User: What are the two sequences?

Reply: The target is the endoribonuclease YbeY from Alkaliphilus oremlandii: MELLIDNRQDRYEITDALIELINKAVEACLIYEGWEIDYEVSLSFVDNQEIQALNHTYRGKDYATDVLSFPLIEENQGLDLEEKLLGDIVISVEKAAEQAKEYNHSFEREMGFLVVHSMFHLMGYDHDHDEATADMRKREEAVLTAINLLR

The starting design is a 64-residue minibinder: MDEEIIKLLKELIEIVEGKEDKEEEFQKKLEELKKLLGIGHDYAVGLMFMLIAKFKKIIEEAQN

Folding the sequences together gives this model.
Amino acid sequence: MELLIDNRQDRYEITDALIELINKAVEACLIYEGWEIDYEVSLSFVDNQEIQALNHTYRGKDYATDVLSFPLIEENQGLDLEEKLLGDIVISVEKAAEQAKEYNHSFEREMGFLVVHSMFHLMGYDHDHDEATADMRKREEAVLTAINLLR
Amino acid sequence: MDEEIIKLLKELIEIVEGKEDKEEEFQKKLEELKKLLGIGHDYAVGLMFMLIAKFKKIIEEAQN
Repeated sequence: MELLIDNRQDRYEITDALIELINKAVEACLIYEGWEIDYEVSLSFVDNQEIQALNHTYRGKDYATDVLSFPLIEENQGLDLEEKLLGDIVISVEKAAEQAKEYNHSFEREMGFLVVHSMFHLMGYDHDHDEATADMRKREEAVLTAINLLR
Repeated sequence: MDEEIIKLLKELIEIVEGKEDKEEEFQKKLEELKKLLGIGHDYAVGLMFMLIAKFKKIIEEAQN
């Protein structure tokens, strides 16, 4: 498994400890579902202004969101790629910090949650109906619990 | 054809990496890329971000 980091903001420090936690979270998601761990994931850290621009451009919404994800796994069938590209995750660190305060979580805990949430989306799990939402939350809780035990 | 795709990807990456607002130019070039490769919108965006990340890693490793 390879996590490709692109830090595009300077509002919040992205520590080595946070990157290590995120790597564990990404791996834990794949292991939980019994997937191979030879996928590539890109992760970009941006500010609210940049994610609002992306959200407007690609989803037709005019507000900053906490995360955007772009799955690559199903459309790879049309391209003959040797590498297993799972997808891309874009996180607004400003929105994550706001949500961490709102939910009384640490910044690291909120970032971990956003990564886990996004990973299951990239792996093809949706929450566009009640049953899928419950299944996705169950998976998210299991992974977040496993990461906490490994700390 | 390959040369045209490479040029278009470079232009899109420069817009994404730049600080100036070039949304209209970005959308126009993105639509052109989608037509040339025969891919959907979310895939084109995701491929662009993945390539940016890979390119940055290669440069970083070359610099040690």

User: Where does it sit?

Reply: Mainly through helix 3, it lies across target strands carrying Glu2, Leu4, Asp6, Glu40, Ser42, Phe70 and Asp88. Around them are a helical stretch with Leu54, Thr57, Tyr58 and Arg59, and loops with Arg8, Leu72, Leu79 and Glu83. All structures and outcomes here are model predictions, unverified by measurement. Each step changes the binder and is compared with the parent, the best design so far.

User: The first step is Tyr43Phe with Met48Val, in helix 3. Tyr43 rests on target Leu72 and Leu79; Met48 grazes Tyr58. Is the variant predicted to bind more strongly?

Reply: No, about the same, so the parent stays. Phe43 keeps both leucines and adds target Glu75 and Asn76, while Val48 has no lasting contact. The hydroxyl and the methionine both seem dispensable here.

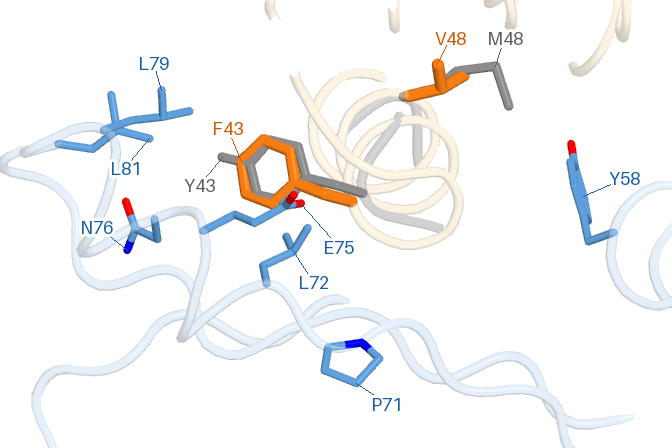
Tyr43Phe and Met48Val near target Tyr58, Leu72 and Leu79, with old side chains gray, new ones orange and target residues blue. Dashes in these pictures mark polar contacts in a single prediction; the text counts only contacts that most of the models share.

User: Next come Val45Tyr and Phe49Asn, in helix 3. Val45 touches target Tyr58 and Phe70; Phe49 touches Leu54, Phe70 and Asp88. Is predicted binding gained or reduced?

Reply: Gained, and this becomes the parent. Tyr45 contacts target Leu54, Tyr58 and Phe70, while Asn49 hydrogen-bonds to Arg8 and Asp88. The pose shifts, bringing binder Lys10 and Ile13 onto target Leu79 and costing other contacts, including the binder Glu17 salt bridge to Arg8. Plausibly, one ring takes over the hydrophobic patch while an amide suits the charged residues beside it, though neither change is tested alone.

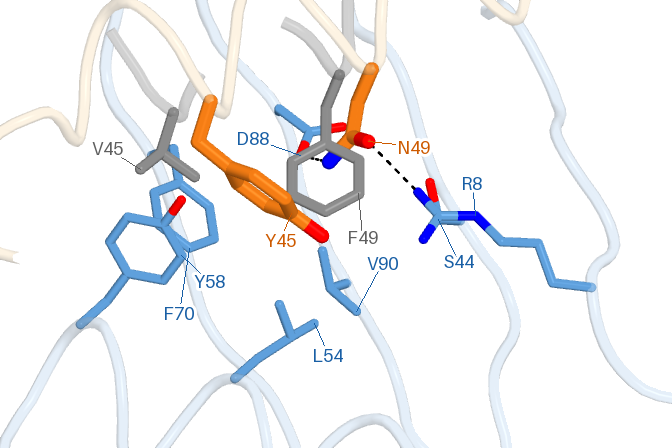
Val45Tyr and Phe49Asn with target Arg8, Leu54, Tyr58, Phe70 and Asp88.

User: Take Leu47Met with Asn49Phe. Leu47, also in helix 3, touches target Leu79, and Asn49 has those hydrogen bonds. Is modelled binding better, or not?

Reply: Not. It's far worse, with no reliable placement on the target. Phenylalanine cannot supply the amide's hydrogen bonds, a possible cause, though Met47 may contribute.

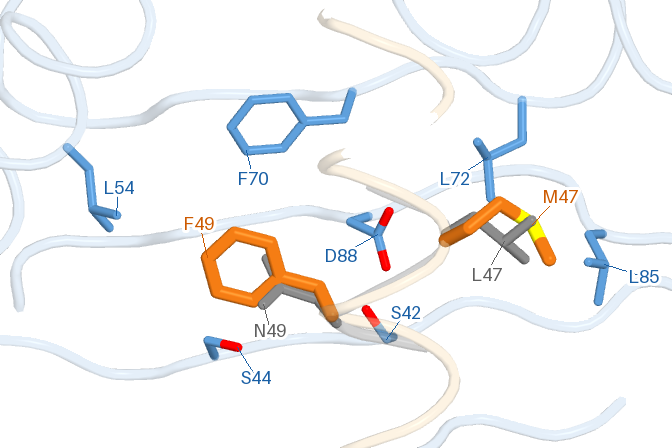
Leu47Met and Asn49Phe with target Phe70, Leu72 and Asp88.

User: Suppose Asn49Phe comes with Met50Arg. Its neighbour Met50 lies against target Glu40, Val41, Ser42, Leu72 and Leu85. Is this a weaker or stronger predicted partner?

Reply: Much weaker, it appears, and its position is uncertain. Phe49 is common to both setbacks, which casts suspicion on it and leaves the arginine's effect unknown.

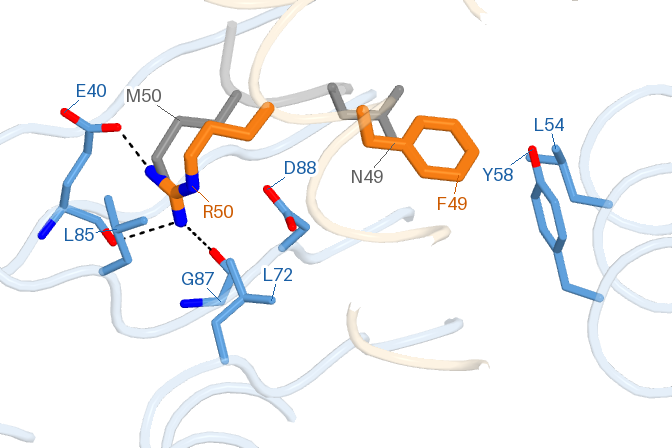
Asn49Phe and Met50Arg with target Glu40, Leu85 and Asp88.

User: In helix 3, Asp42 forms a salt bridge with target Arg59 and touches Phe70; Lys54 pairs with Glu40 and Glu83 and touches Leu4. Would you keep Asp42Met with Lys54Arg, or drop it?

Reply: Drop it; predicted binding suffers badly, and no clear docking emerges. Arginine preserves a charge whereas methionine removes one, so the lost pairing with Arg59 is a reasonable but unproven explanation.

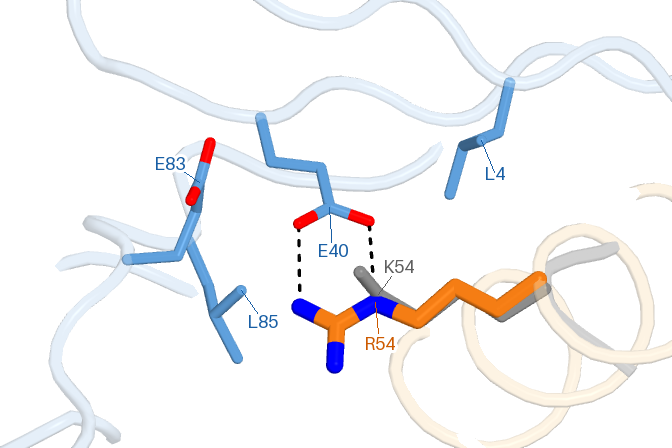
Lys54Arg with target Leu4, Glu40 and Glu83.

User: Now combine Leu47Met, Asn49Phe and Met50Arg, whose old side chains meet target Leu79, Arg8 and Asp88, and the surface around Ser42, respectively. Is that a stronger binder in the model?

Reply: No, far weaker, again without a trustworthy arrangement. The combination rescues neither earlier pair, consistent with Phe49 being a shared liability.

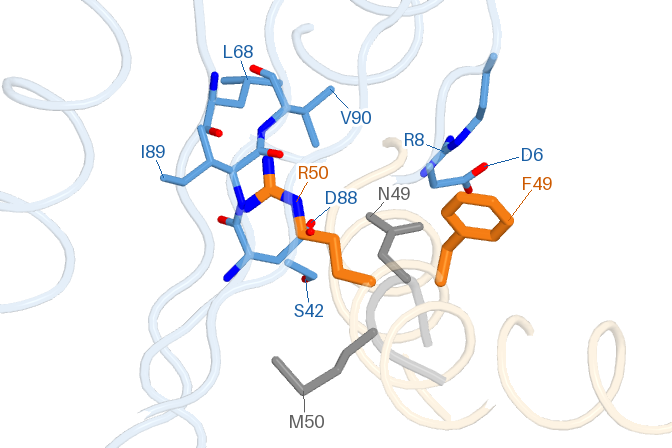
Asn49Phe and Met50Arg, overlaid on the earlier design's pose, with target Arg8, Ser42 and Asp88.

User: What about Ile13Ala with Lys54Asn? Ile13, in helix 1, leans on target Leu79 and Leu81, and Lys54 pairs with Glu40 and Glu83. Is computed binding gained or reduced?

Reply: Greatly reduced, and the model cannot settle on a complex. Alanine offers less hydrophobic surface and asparagine cannot form salt bridges; either loss could matter.

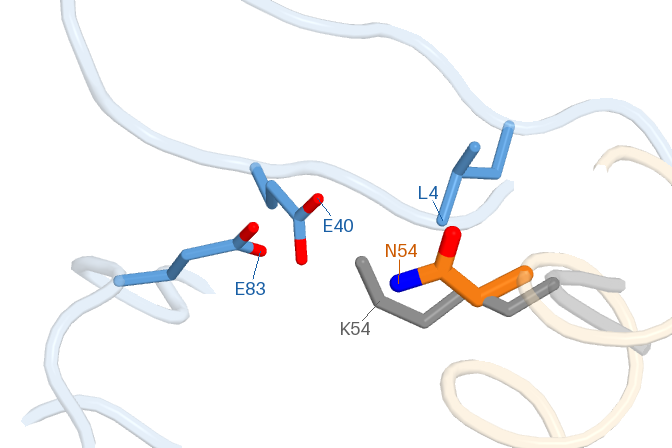
Lys54Asn with target Leu4, Glu40 and Glu83.

User: This step joins Ile39Pro, His41Gln and Met50Arg. In the loop before helix 3, Ile39 skims target Thr57 and His41 skims Tyr58; Met50 lies by Glu40, Ser42 and Leu85. Is predicted binding better, or not?

Reply: Better, yes, by a large margin, and all three carry forward. Arg50 forms salt bridges with target Glu40 and Glu83 while still touching Ser42 and Leu85. Pro39 settles against Thr57, Gln41 stays peripheral, and binder Lys54 gains target Glu2. A positive charge should suit this acidic patch, and proline may steady the loop, but the credit is shared.

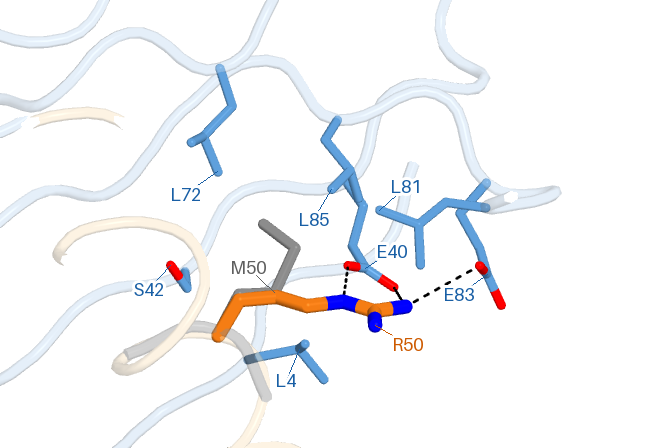
Met50Arg with target Glu40, Ser42, Glu83 and Leu85.

User: Consider Leu37Met, Asp42Glu and Gly46Lys. Loop residue Leu37 brushes target Tyr58, Asp42 pairs with Arg59, and Gly46 in helix 3 just reaches Ser42, Phe70, Leu72 and Asp88. A weaker or stronger partner?

Reply: Far weaker in the prediction, with no dependable binding mode. Gly46 faces the target closely, so lysine may not fit; the longer acid at binder position 42 could also disturb its pairing.

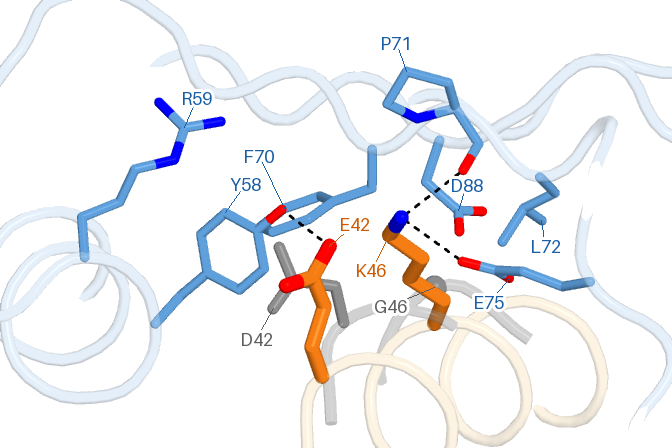
Asp42Glu and Gly46Lys with target Arg59, Phe70, Leu72 and Asp88.

User: Asn49 bonds to target Arg8 and Asp88, and Arg50 to Glu40 and Glu83. Would you keep or drop Asn49Phe with Arg50Tyr?

Reply: Drop it; modelled binding falls sharply. Phe49 touches target Arg8, Leu54, Phe70, Asp88 and Val90, but loses the hydrogen bonds. Tyr50 meets Leu4 and Leu85 and hydrogen-bonds to Glu40 and, through backbone, Asp88. Covering charged groups with a nonpolar ring at 49 may be costly, although salt bridges disappear too.

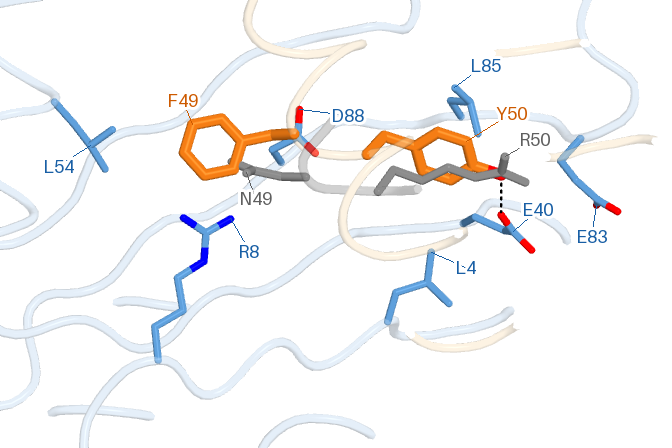
Asn49Phe and Arg50Tyr with target Leu4, Arg8, Glu40 and Asp88.

User: Next is Asn49Lys with Lys56Arg. Asn49 links target Arg8 and Asp88; Lys56, in helix 3, pairs with Asp6. Is the variant expected to bind more strongly?

Reply: No, much more weakly, and its placement is unresolved. Lys49 might attract Asp88 but repel Arg8, whereas a small neutral amide can serve both. The part played by Arg56 is unclear.

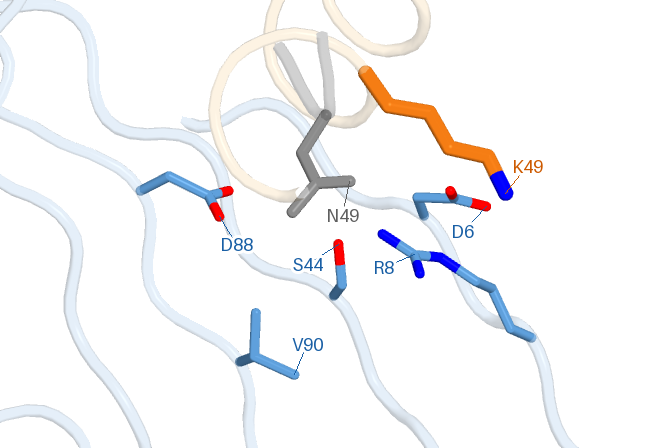
Asn49Lys, overlaid on the earlier design's pose, with target Arg8 and Asp88.

User: Take Leu9Phe, Tyr43Lys and Ala53Leu. Leu9, in helix 1, touches target Leu79; Tyr43 contacts Leu72 and Leu79 and bonds to the Glu75 backbone; Ala53, in helix 3, meets Leu4. Is predicted binding gained or reduced?

Reply: Heavily reduced, leaving no convincing complex. Lysine puts a charge among target leucines, and the two enlarged side chains may crowd their partners. These effects cannot be separated.

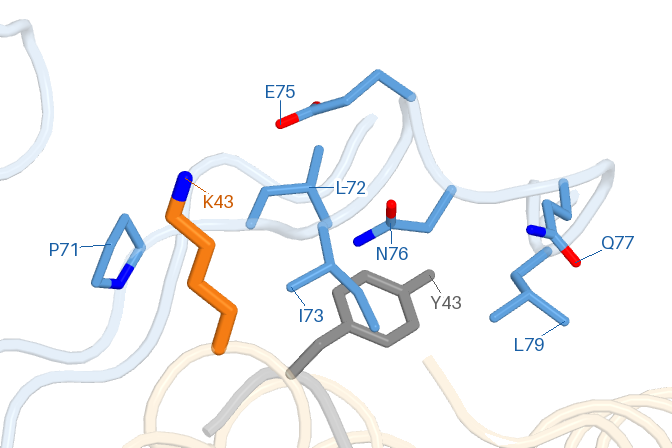
Tyr43Lys with target Leu72, Glu75 and Leu79.

User: Pro39 rests on target Thr57, and Tyr45 on Leu54, Tyr58 and Phe70. Is computed binding better after Pro39Val and Tyr45Val, or not?

Reply: Not. It's far worse, and the docking is doubtful. With the small Asn49 nearby, valine at 45 probably leaves the hydrophobic patch underfilled. Losing proline may also loosen the loop.

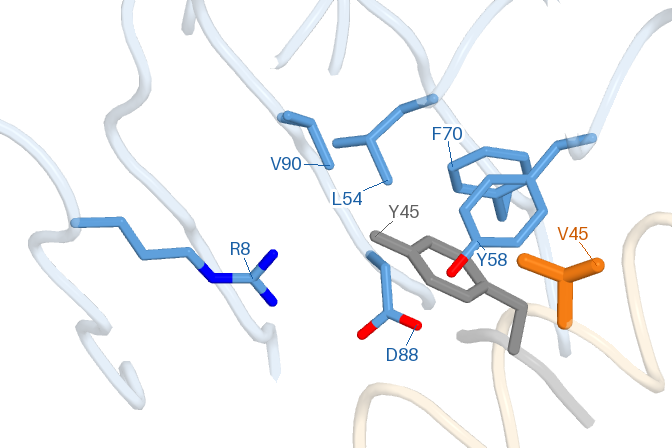
Tyr45Val with target Leu54, Tyr58 and Phe70.

User: How about Ile13Thr with Tyr43Leu? Ile13 contacts target Leu79 and Leu81; Tyr43 contacts Leu72, Glu75 and Leu79. Is this a weaker or stronger predicted partner?

Reply: Apparently neither, so the parent stays. Thr13 only grazes target Leu81, and Leu43 only grazes Pro71 and Leu72, while binder Leu47 moves from Leu81 to Leu72. The original contacts with this loop seem fairly expendable.

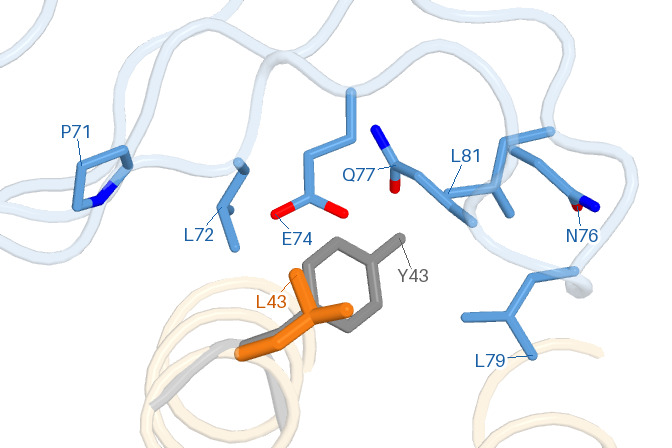
Tyr43Leu with target Pro71, Leu72 and Leu79.

User: Arg50 pairs with target Glu40 and Glu83, and Lys56 with Asp6. Would you keep Arg50Glu with Lys56Gly, or drop it?

Reply: Drop it; predicted binding is far poorer, with no credible fit. Glu50 would face like charges, while Gly56 gives up a salt bridge and may destabilize the helix.

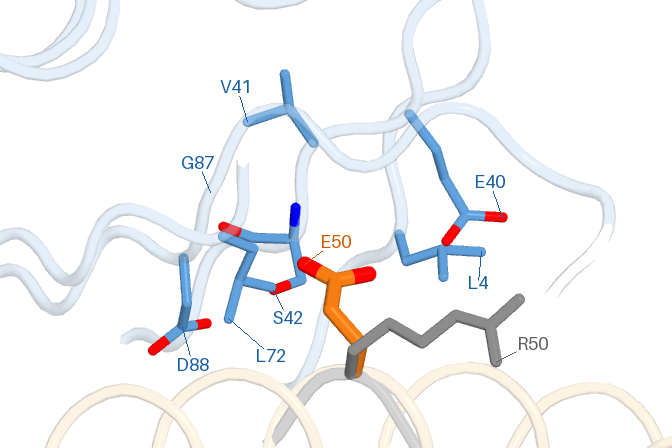
Arg50Glu, overlaid on the earlier design's pose, with target Leu4, Glu40 and Ser42.

User: Further along helix 3 come Ile52Leu and Lys57His. Ile52 brushes target Asp6, and Lys57 forms a salt bridge with Glu2. Is this a stronger binder in the model?

Reply: No, weaker. Leu52 remains marginal, near target Asp6 and Arg8, and His57 holds no steady contact. Binder Lys54 also loses Glu2, and Ala53 loses Leu4. A mostly neutral histidine probably anchors this end less well, though it isn't changed alone.

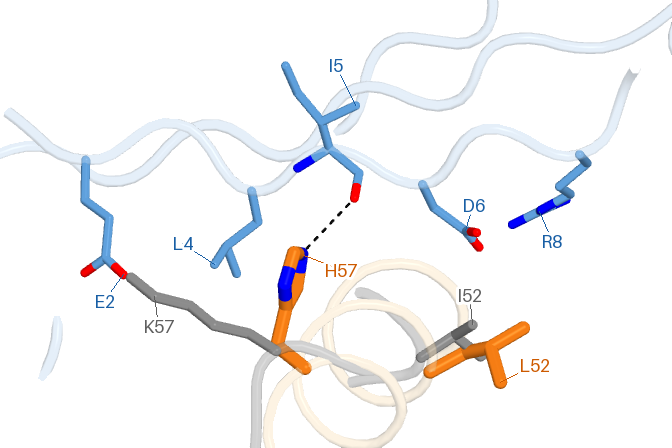
Ile52Leu and Lys57His with target Glu2, Leu4, Asp6 and Arg8.

User: Now Glu17Asp with Arg50Tyr. Glu17, in helix 1, sits near the like-charged target Glu83; Arg50 pairs with Glu40 and Glu83. Is predicted binding gained or reduced?

Reply: Gained, making this the parent. Tyr50 lies against target Leu4, Glu40, Ser42 and Leu85 and hydrogen-bonds to Glu40. Asp17 touches Glu82, still a like charge, and binder Lys54 loses Glu83. Tyrosine may suit this mixed surface by offering both a ring and a hydroxyl, though Asp17 could contribute. Its success here points to Phe49 as the trouble in the earlier Tyr50 variant.

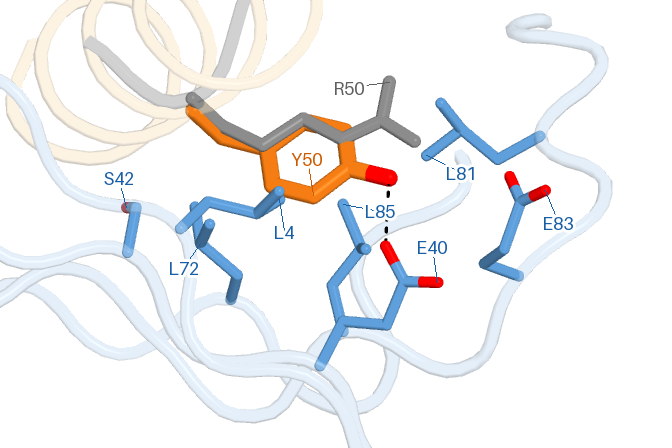
Arg50Tyr with target Leu4, Glu40, Ser42 and Leu85.

User: Consider Ile6Asp, Gln41Pro and Lys54Arg. Ile6, in helix 1, skims target Gln77 and Leu79; Gln41 skims Tyr58; Lys54 pairs with Glu2 and Glu40 and touches Leu4. Is modelled binding better, or not?

Reply: Not. It's far worse. Arg54 keeps the same partners and Asp6 and Pro41 of the binder remain peripheral, so their own contacts explain little. However, binder Pro39 loses target Thr57, and Tyr43 loses Leu72 and Leu79. The new proline or aspartate may distort the binder.

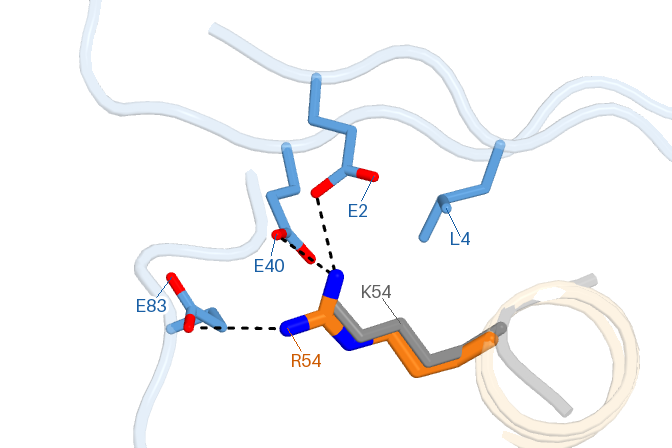
Lys54Arg with target Glu2, Leu4 and Glu40.

User: Which design comes out best?

Reply: The one carrying Glu17Asp, Ile39Pro, His41Gln, Val45Tyr, Phe49Asn and Met50Tyr. It is predicted to bind far better than the start, with a confidently modelled interface: MDEEIIKLLKELIEIVDGKEDKEEEFQKKLEELKKLLGPGQDYAYGLMNYLIAKFKKIIEEAQN

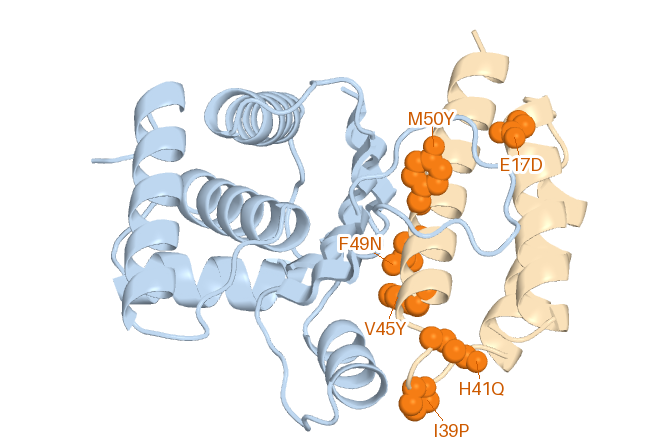
The final complex, with the target pale blue, the binder pale orange and side chains that differ from the start as orange spheres.

User: What does this target want from a binder?

Reply: The predictions favor an interface carried by helix 3: an aromatic at 45 against target Leu54, Tyr58 and Phe70; a small neutral amide at 49 by Asp88; and tyrosine at 50, or arginine as an alternative, by Glu40 and Leu85. Around that core, they favor aspartate at 42 for target Arg59, lysines at 54 and 57 for Glu2 and Glu40, and proline at 39 beside Thr57. Binder positions 13 and 43 are more forgiving, accepting threonine and leucine together.

They argue against phenylalanine or lysine at 49 alongside Tyr45, an acid at 50, lysine at 43, bulk at 46 or 53, proline at 41, and removing the charges at 42, 54, 56 or 57. Every step combines changes, so these preferences remain inferences.